A serine at the start of a helix marks this site, the one that carries the phosphopantetheine arm in acyl carrier proteins. The target is an acyl carrier protein from Acidobacteriota, and the design is a 94-residue helical minibinder. All structures and binding changes here are computed predictions, not observations.

Target: MTPTQETIRQTLAPMALAPLPDDEEVSLFEAGVLDSFGLLEAIARLETAFGVKVPDADLVPRRFETLGKIERYFESRRSVAAG

Starting binder: SELRRRLEELLREARRELGKIRRSEEARRLMLIFIFEAEVLREHPHMIENSRELAERARREAEEAAARASPEEAEELRRVARMAEALIEIVRRA

Here is the predicted structure of the unmutated complex.
Amino acid sequence: MTPTQETIRQTLAPMALAPLPDDEEVSLFEAGVLDSFGLLEAIARLETAFGVKVPDADLVPRRFETLGKIERYFESRRSVAAG
Amino acid sequence: SELRRRLEELLREARRELGKIRRSEEARRLMLIFIFEAEVLREHPHMIENSRELAERARREAEEAAARASPEEAEELRRVARMAEALIEIVRRA
């Protein structure tokens, strides 16, 4: 597990309505882990944890629906924010 | 599907309305939650009852916040409530 994924899991675990899946590609909505209210709050906490801002245009399920997608999103934003 | 088509129409309108929110951070937050939920429903239509409950919550929170807000912020919050009502109607007819 990467440090990025570890941070994501630590951030989401207190908010989870069901156990976080071991499989990073499972839909968090299908698994009942978060609803849309919870996920937008989770994204705000992840913004703080990673020091990046998520633009409104990126707030779509295809970017945040799974733990793997969240990891890939914030890894891509980290390199841009360094600038 | 007919649900997907109605949701796509709703999402286009909601994104236009989001662009009109300039004063209320709570209205912006609730509209973003609403848009996200409509997109979740579009991709996961079997979750329709959860989506109805979340739209009802968004409508109630927007209306409650509007009652406490300045006139300009209240107008933005009522836009959110109207969008949430539209989703509730789509779900009810599905």

That serine is the target's S36. At the outset, the binder's second helix lies across it and the neighbouring hydrophobic surface, the following loop meets target F29, E30 and E65, and the third helix covers target D35 and F37.

The first step, E to A at position 37, gives a binder predicted to lose much of its affinity. The glutamate, on the second helix, rests against target S36 and hydrogen-bonds to it, while alanine holds no lasting contact. Binder N50 picks up a hydrogen bond to the serine, apparently without making up the loss.

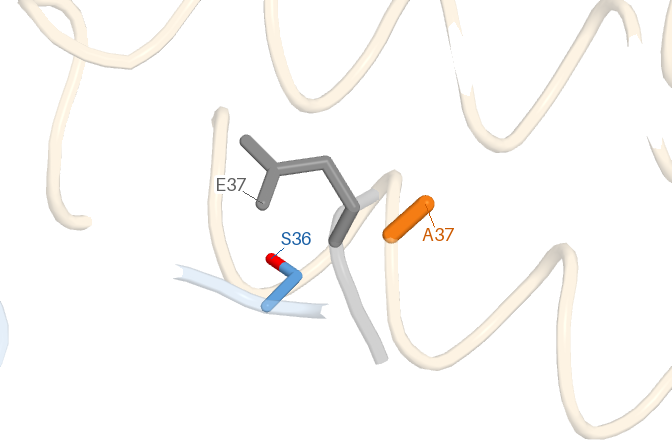
E to A at binder position 37 beside target S36, with the old side chain gray, the new one orange and the target blue. Each close-up shows one of several predicted models, with close polar atoms joined by dashes; the description keeps to bonds found in a majority of the models.

The thing to know about R to K at position 28 is that it leaves the modelled interaction about as it is. Lysine keeps the salt bridge from the second helix to target D56, so either positive side chain seems to serve.

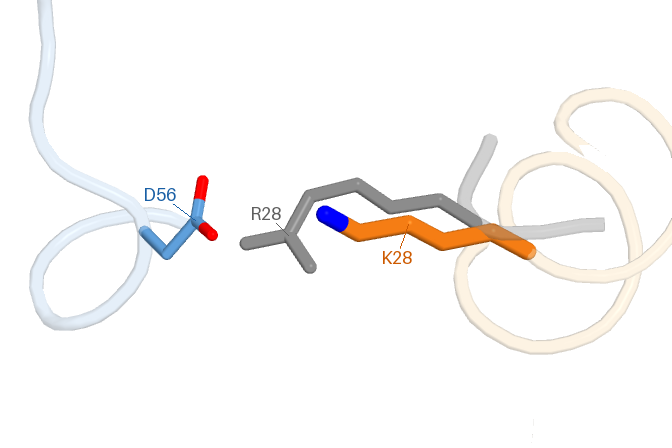
R to K at binder position 28, with target D56.

For F to Y at position 36, the predicted call is reduced binding. From the middle of the second helix, phenylalanine nestles among target F29, L39, L40, L59, V60 and P61. Tyrosine keeps only L39, L40 and P61 of these, and binder L32 comes away too. The added hydroxyl probably sits poorly in such nonpolar surroundings.

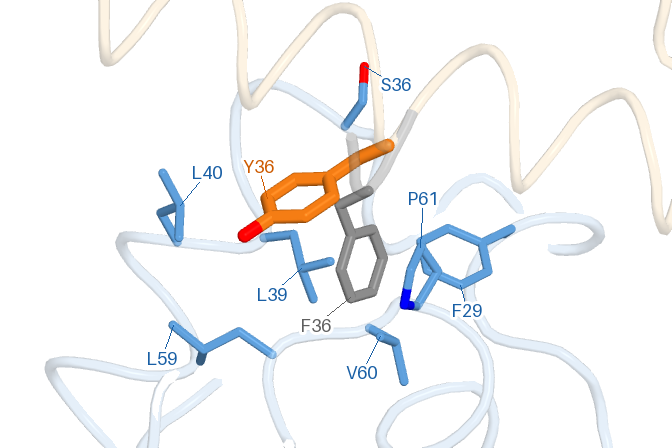
F to Y at binder position 36, among target F29, L39, L40, L59, V60 and P61.

With H to D at position 44, interaction with the target is expected to be strongly disfavoured. This loop histidine hydrogen-bonds to target E30 and E65. Aspartate gives up those bonds and sets a negative charge near E30, and the likely repulsion may explain why binder F36 and M47 also leave target F29.

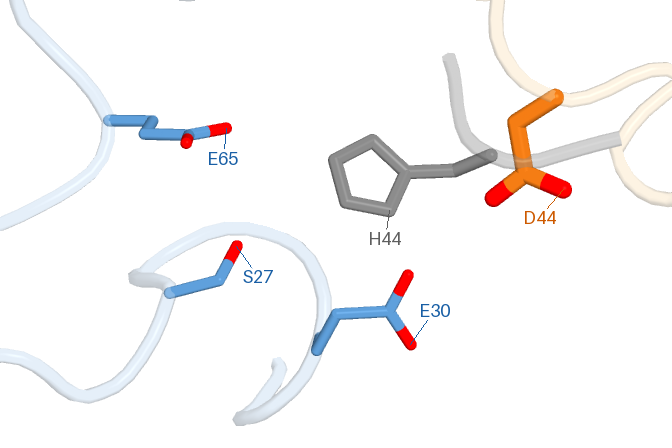
H to D at binder position 44, with target S27, E30 and E65.

Relative to the current lead, R to H at position 28 makes a roughly equivalent binder in the model. A hydrogen bond to target D56 replaces the salt bridge, suggesting that a full positive charge is dispensable if a polar link remains.

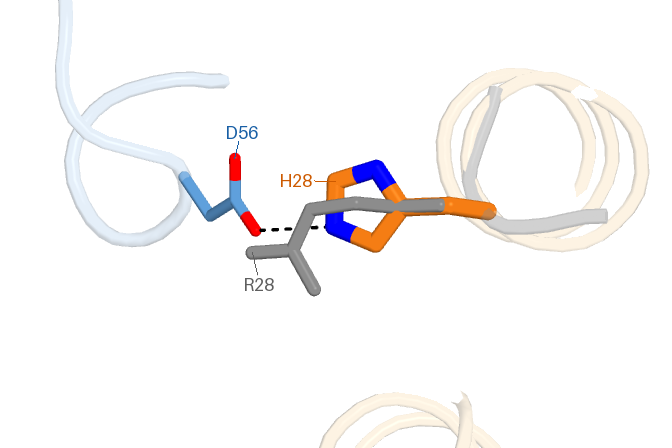
R to H at binder position 28, with target D56.

The computed effect of E to D at position 39 on affinity is detrimental. Glutamate lies along target V60 and P61 from the second helix, whereas aspartate reaches only P61. The substitution preserves charge, which points to the missing methylene.

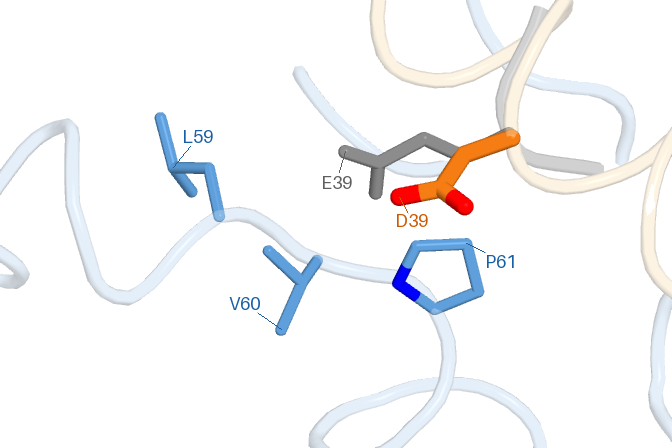
E to D at binder position 39, with target L59, V60 and P61.

The variant with F to D at position 36 loses predicted affinity heavily. The model cannot place this binder with confidence, so there are no new contacts to read. Burying a carboxylate among the target leucines that surround the ring is presumably too costly.

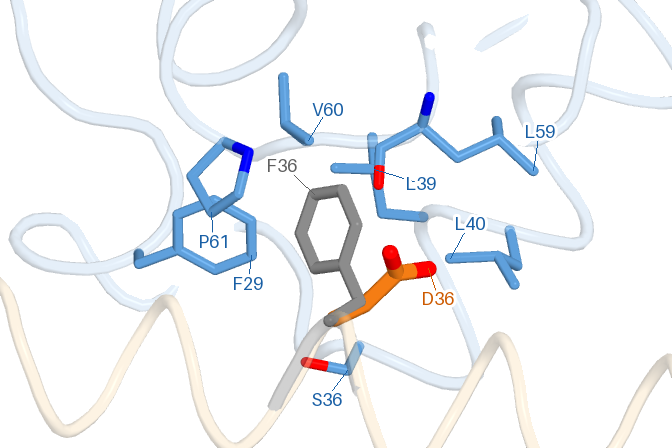
F to D at binder position 36, laid onto the earlier pose among target F29, L39, L40, L59, V60 and P61.

What matters about E to V at position 39 is that it weakens the computed interaction. Like aspartate, valine touches target P61 but misses V60. A short acid and a short hydrophobe fare alike, so reach looks like the common problem.

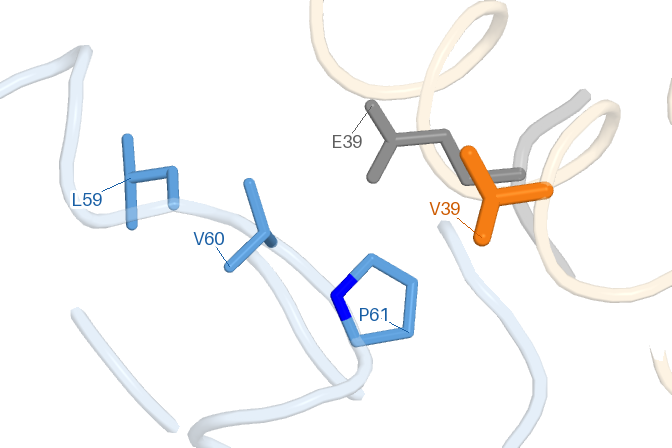
E to V at binder position 39, with target L59, V60 and P61.

The next step is R to Q at position 28, and the prediction is sharply reduced binding. Glutamine forms no stable link to target D56. Binder L32 also lets go of target D56 and L59, and binder F36 of target F29. Read alongside lysine and histidine, this suggests that a bond to D56 pins down this end of the helix.

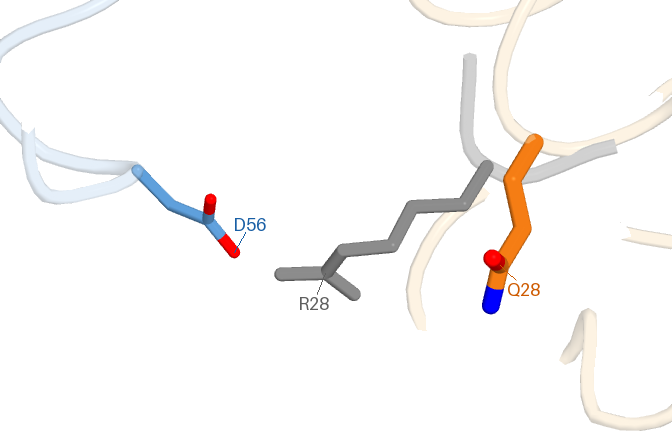
R to Q at binder position 28, with target D56.

With F to M at position 36, binding is expected to be essentially unaffected. Methionine retains target L39, L40, L59 and P61, though not F29 or V60. A flexible hydrophobic chain seems able to stand in for the ring, but it does not displace the current lead.

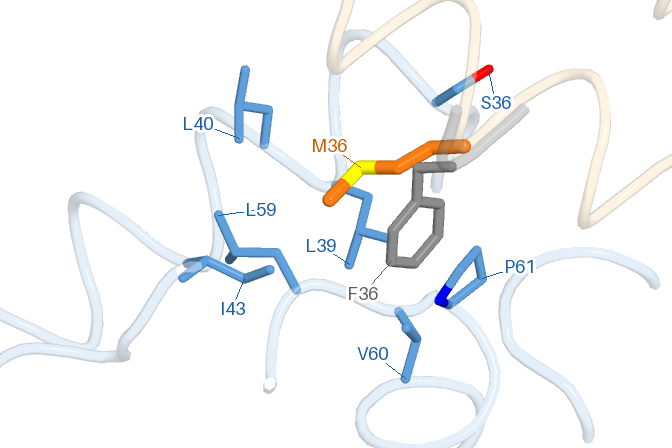
F to M at binder position 36, among target L39, L40, I43, L59, V60 and P61.

Compared with the current lead, E to D at position 43 makes a better predicted binder, and the substitution is carried forward. Neither acid, at the end of the second helix, holds a steady target contact at this step, so direct contacts do not explain the gain. The pose shifts, however: binder F36 reaches target I43, binder V40 meets target S36, and binder H44 settles on target F29. In exchange, binder L30, L32 and I33 part from target F37, L59 and S36 respectively.

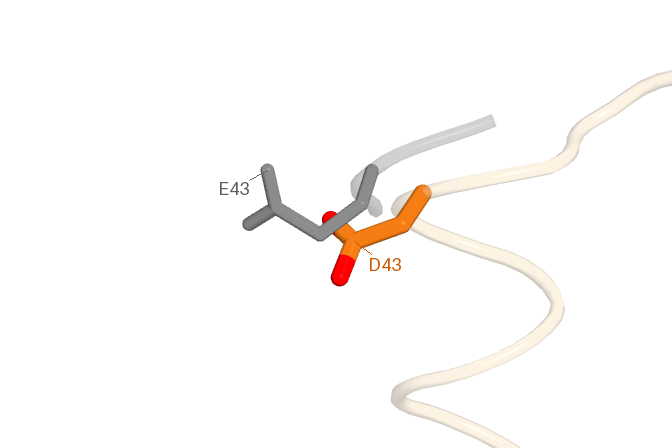
E to D at binder position 43, with no target residue near enough to draw.

The modelled effect of I to L at position 33 on affinity is unfavourable. In the new lead this second-helix isoleucine leans on target L40, and leucine does the same. Branching may matter, but the contacts leave the loss unexplained.

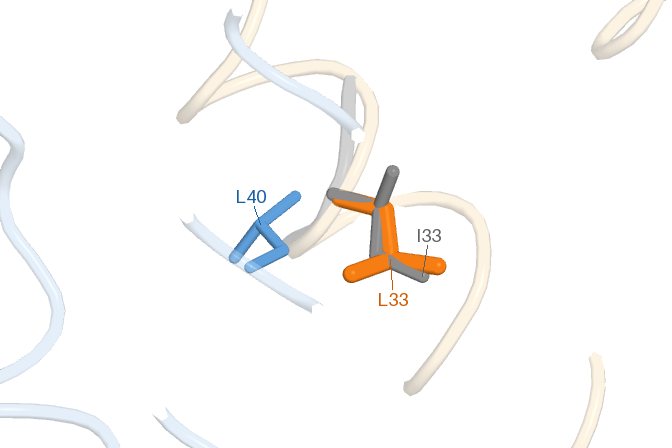
I to L at binder position 33, with target L40.

The binder with I to A at position 33 suffers a large drop in predicted affinity. Alanine touches target F37 instead of L40, and the recently gained contacts of binder V40 with target S36 and binder H44 with target F29 disappear. Isoleucine's size and shape together probably help seat the helix.

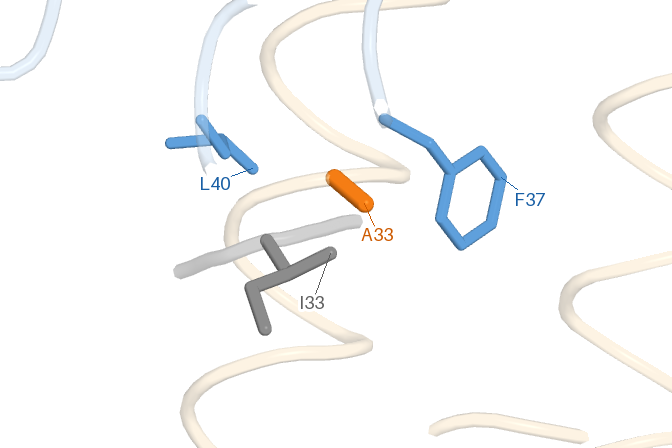
I to A at binder position 33, with target F37 and L40.

The point about L to Y at position 54 is that it leaves predicted binding much the same. Either side chain covers target F37 from the third helix. Binder E37 and N50 gain hydrogen bonds to target S36, but N50 loses its bond to target D35 and binder I33 leaves target L40. These changes may cancel, and leucine stays.

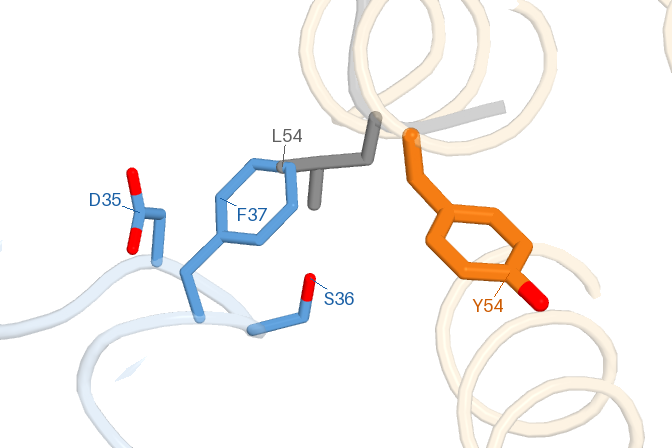
L to Y at binder position 54, with target D35, S36 and F37.

For E to R at position 37, the model's call is greatly reduced binding. Glutamate sits against target S36 in the current lead, while arginine only grazes target S36, F37 and L40, and binder N50 loses target D35. Since alanine also does badly, glutamate's particular fit beside the serine seems important.

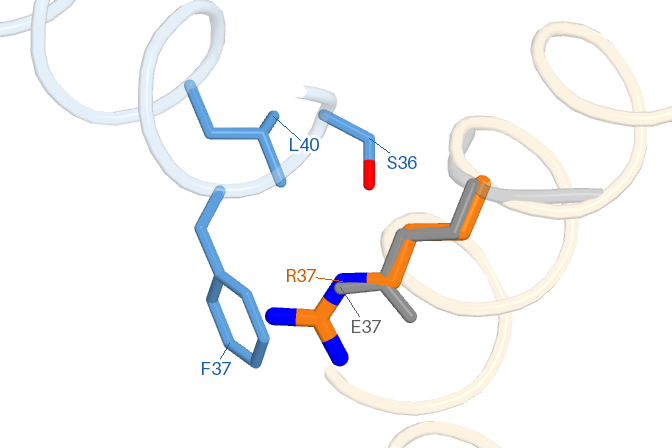
E to R at binder position 37, with target S36, F37 and L40.

With N to K at position 50, the interaction is predicted to be largely unchanged. The third-helix asparagine hydrogen-bonds to target D35, which lysine only brushes despite its complementary charge. New contacts from binder I33 and E37 may offset this and the losses at binder L32 and F36. The current lead keeps asparagine.

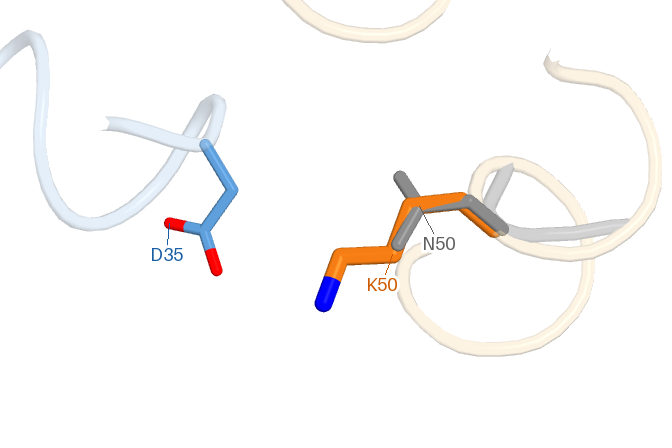
N to K at binder position 50 beside target D35, with the old binder laid onto the new pose.

Against the current lead, A to L at position 58 yields a better binder by prediction, and it is kept. Alanine on the third helix has no consistent contact with the target. Leucine reaches target F37, and binder I33 regains that ring as well. Fuller burial of the aromatic side chain is the likely benefit.

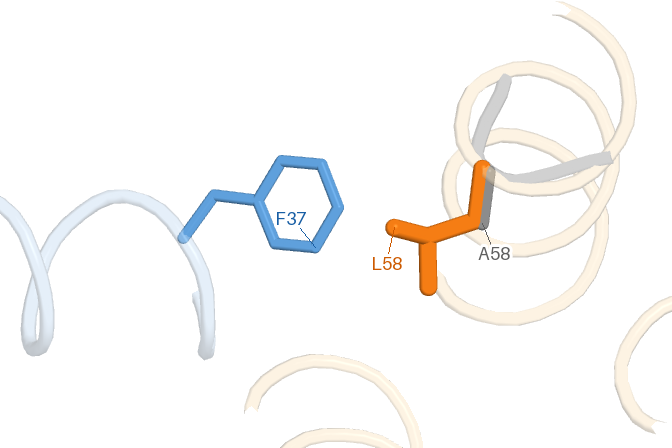
A to L at binder position 58, with target F37.

The expected effect of V to D at position 40 on affinity is severely detrimental. Valine, on the second helix, fits between target F29, S36 and P61, whereas aspartate merely skims F29. Binder H44 loses that ring too, and fresh contacts earlier in the helix do not compensate. A charge appears ill suited to this mostly nonpolar spot.

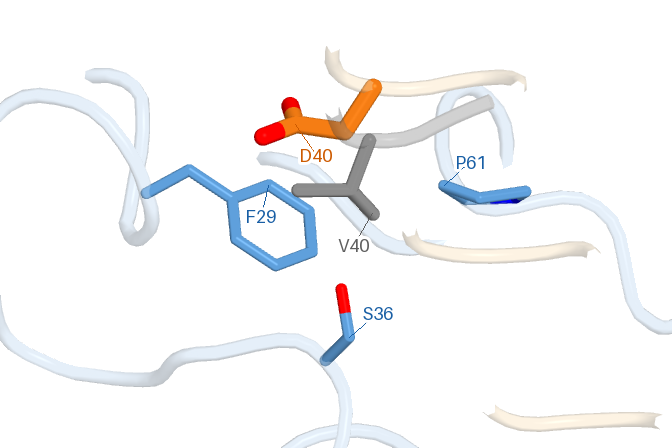
V to D at binder position 40, with target F29, S36 and P61.

The best design overall combines E to D at position 43 with A to L at position 58, and is predicted to bind far better than the start. Its interface is confidently modelled and includes a salt bridge from binder D43 to target R62, which is absent when that substitution first enters.

Final binder: SELRRRLEELLREARRELGKIRRSEEARRLMLIFIFEAEVLRDHPHMIENSRELAERLRREAEEAAARASPEEAEELRRVARMAEALIEIVRRA

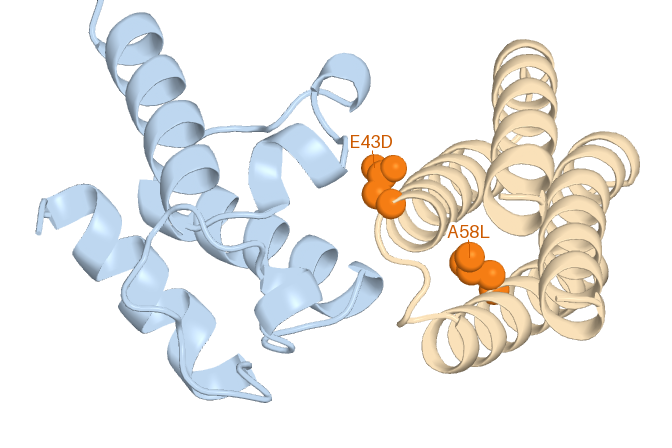
The whole final complex, with the target pale blue, the binder pale orange and the side chains that differ from the start as orange spheres.

The predictions favour a hydrophobic centre held by polar contacts at its edges. At the centre, the binder does best with phenylalanine or methionine at 36 against target L39, L40, L59 and P61, valine at 40 against target F29, and isoleucine at 33 against target L40. Target F37 is best covered by leucine at binder position 58, alongside a bulky residue such as leucine at 54.

Around that centre, they favour arginine, lysine or histidine at binder position 28 for target D56, histidine at 44 for target E30 and E65, glutamate at 37 for target S36, glutamate at 39 beside target P61, and aspartate at 43. Binder position 50 tolerates asparagine or lysine. The binder changes they disfavour are an acid at 36, 40 or 44, tyrosine at 36, glutamine at 28, leucine or alanine at 33, alanine or arginine at 37, and a shortened side chain at 39.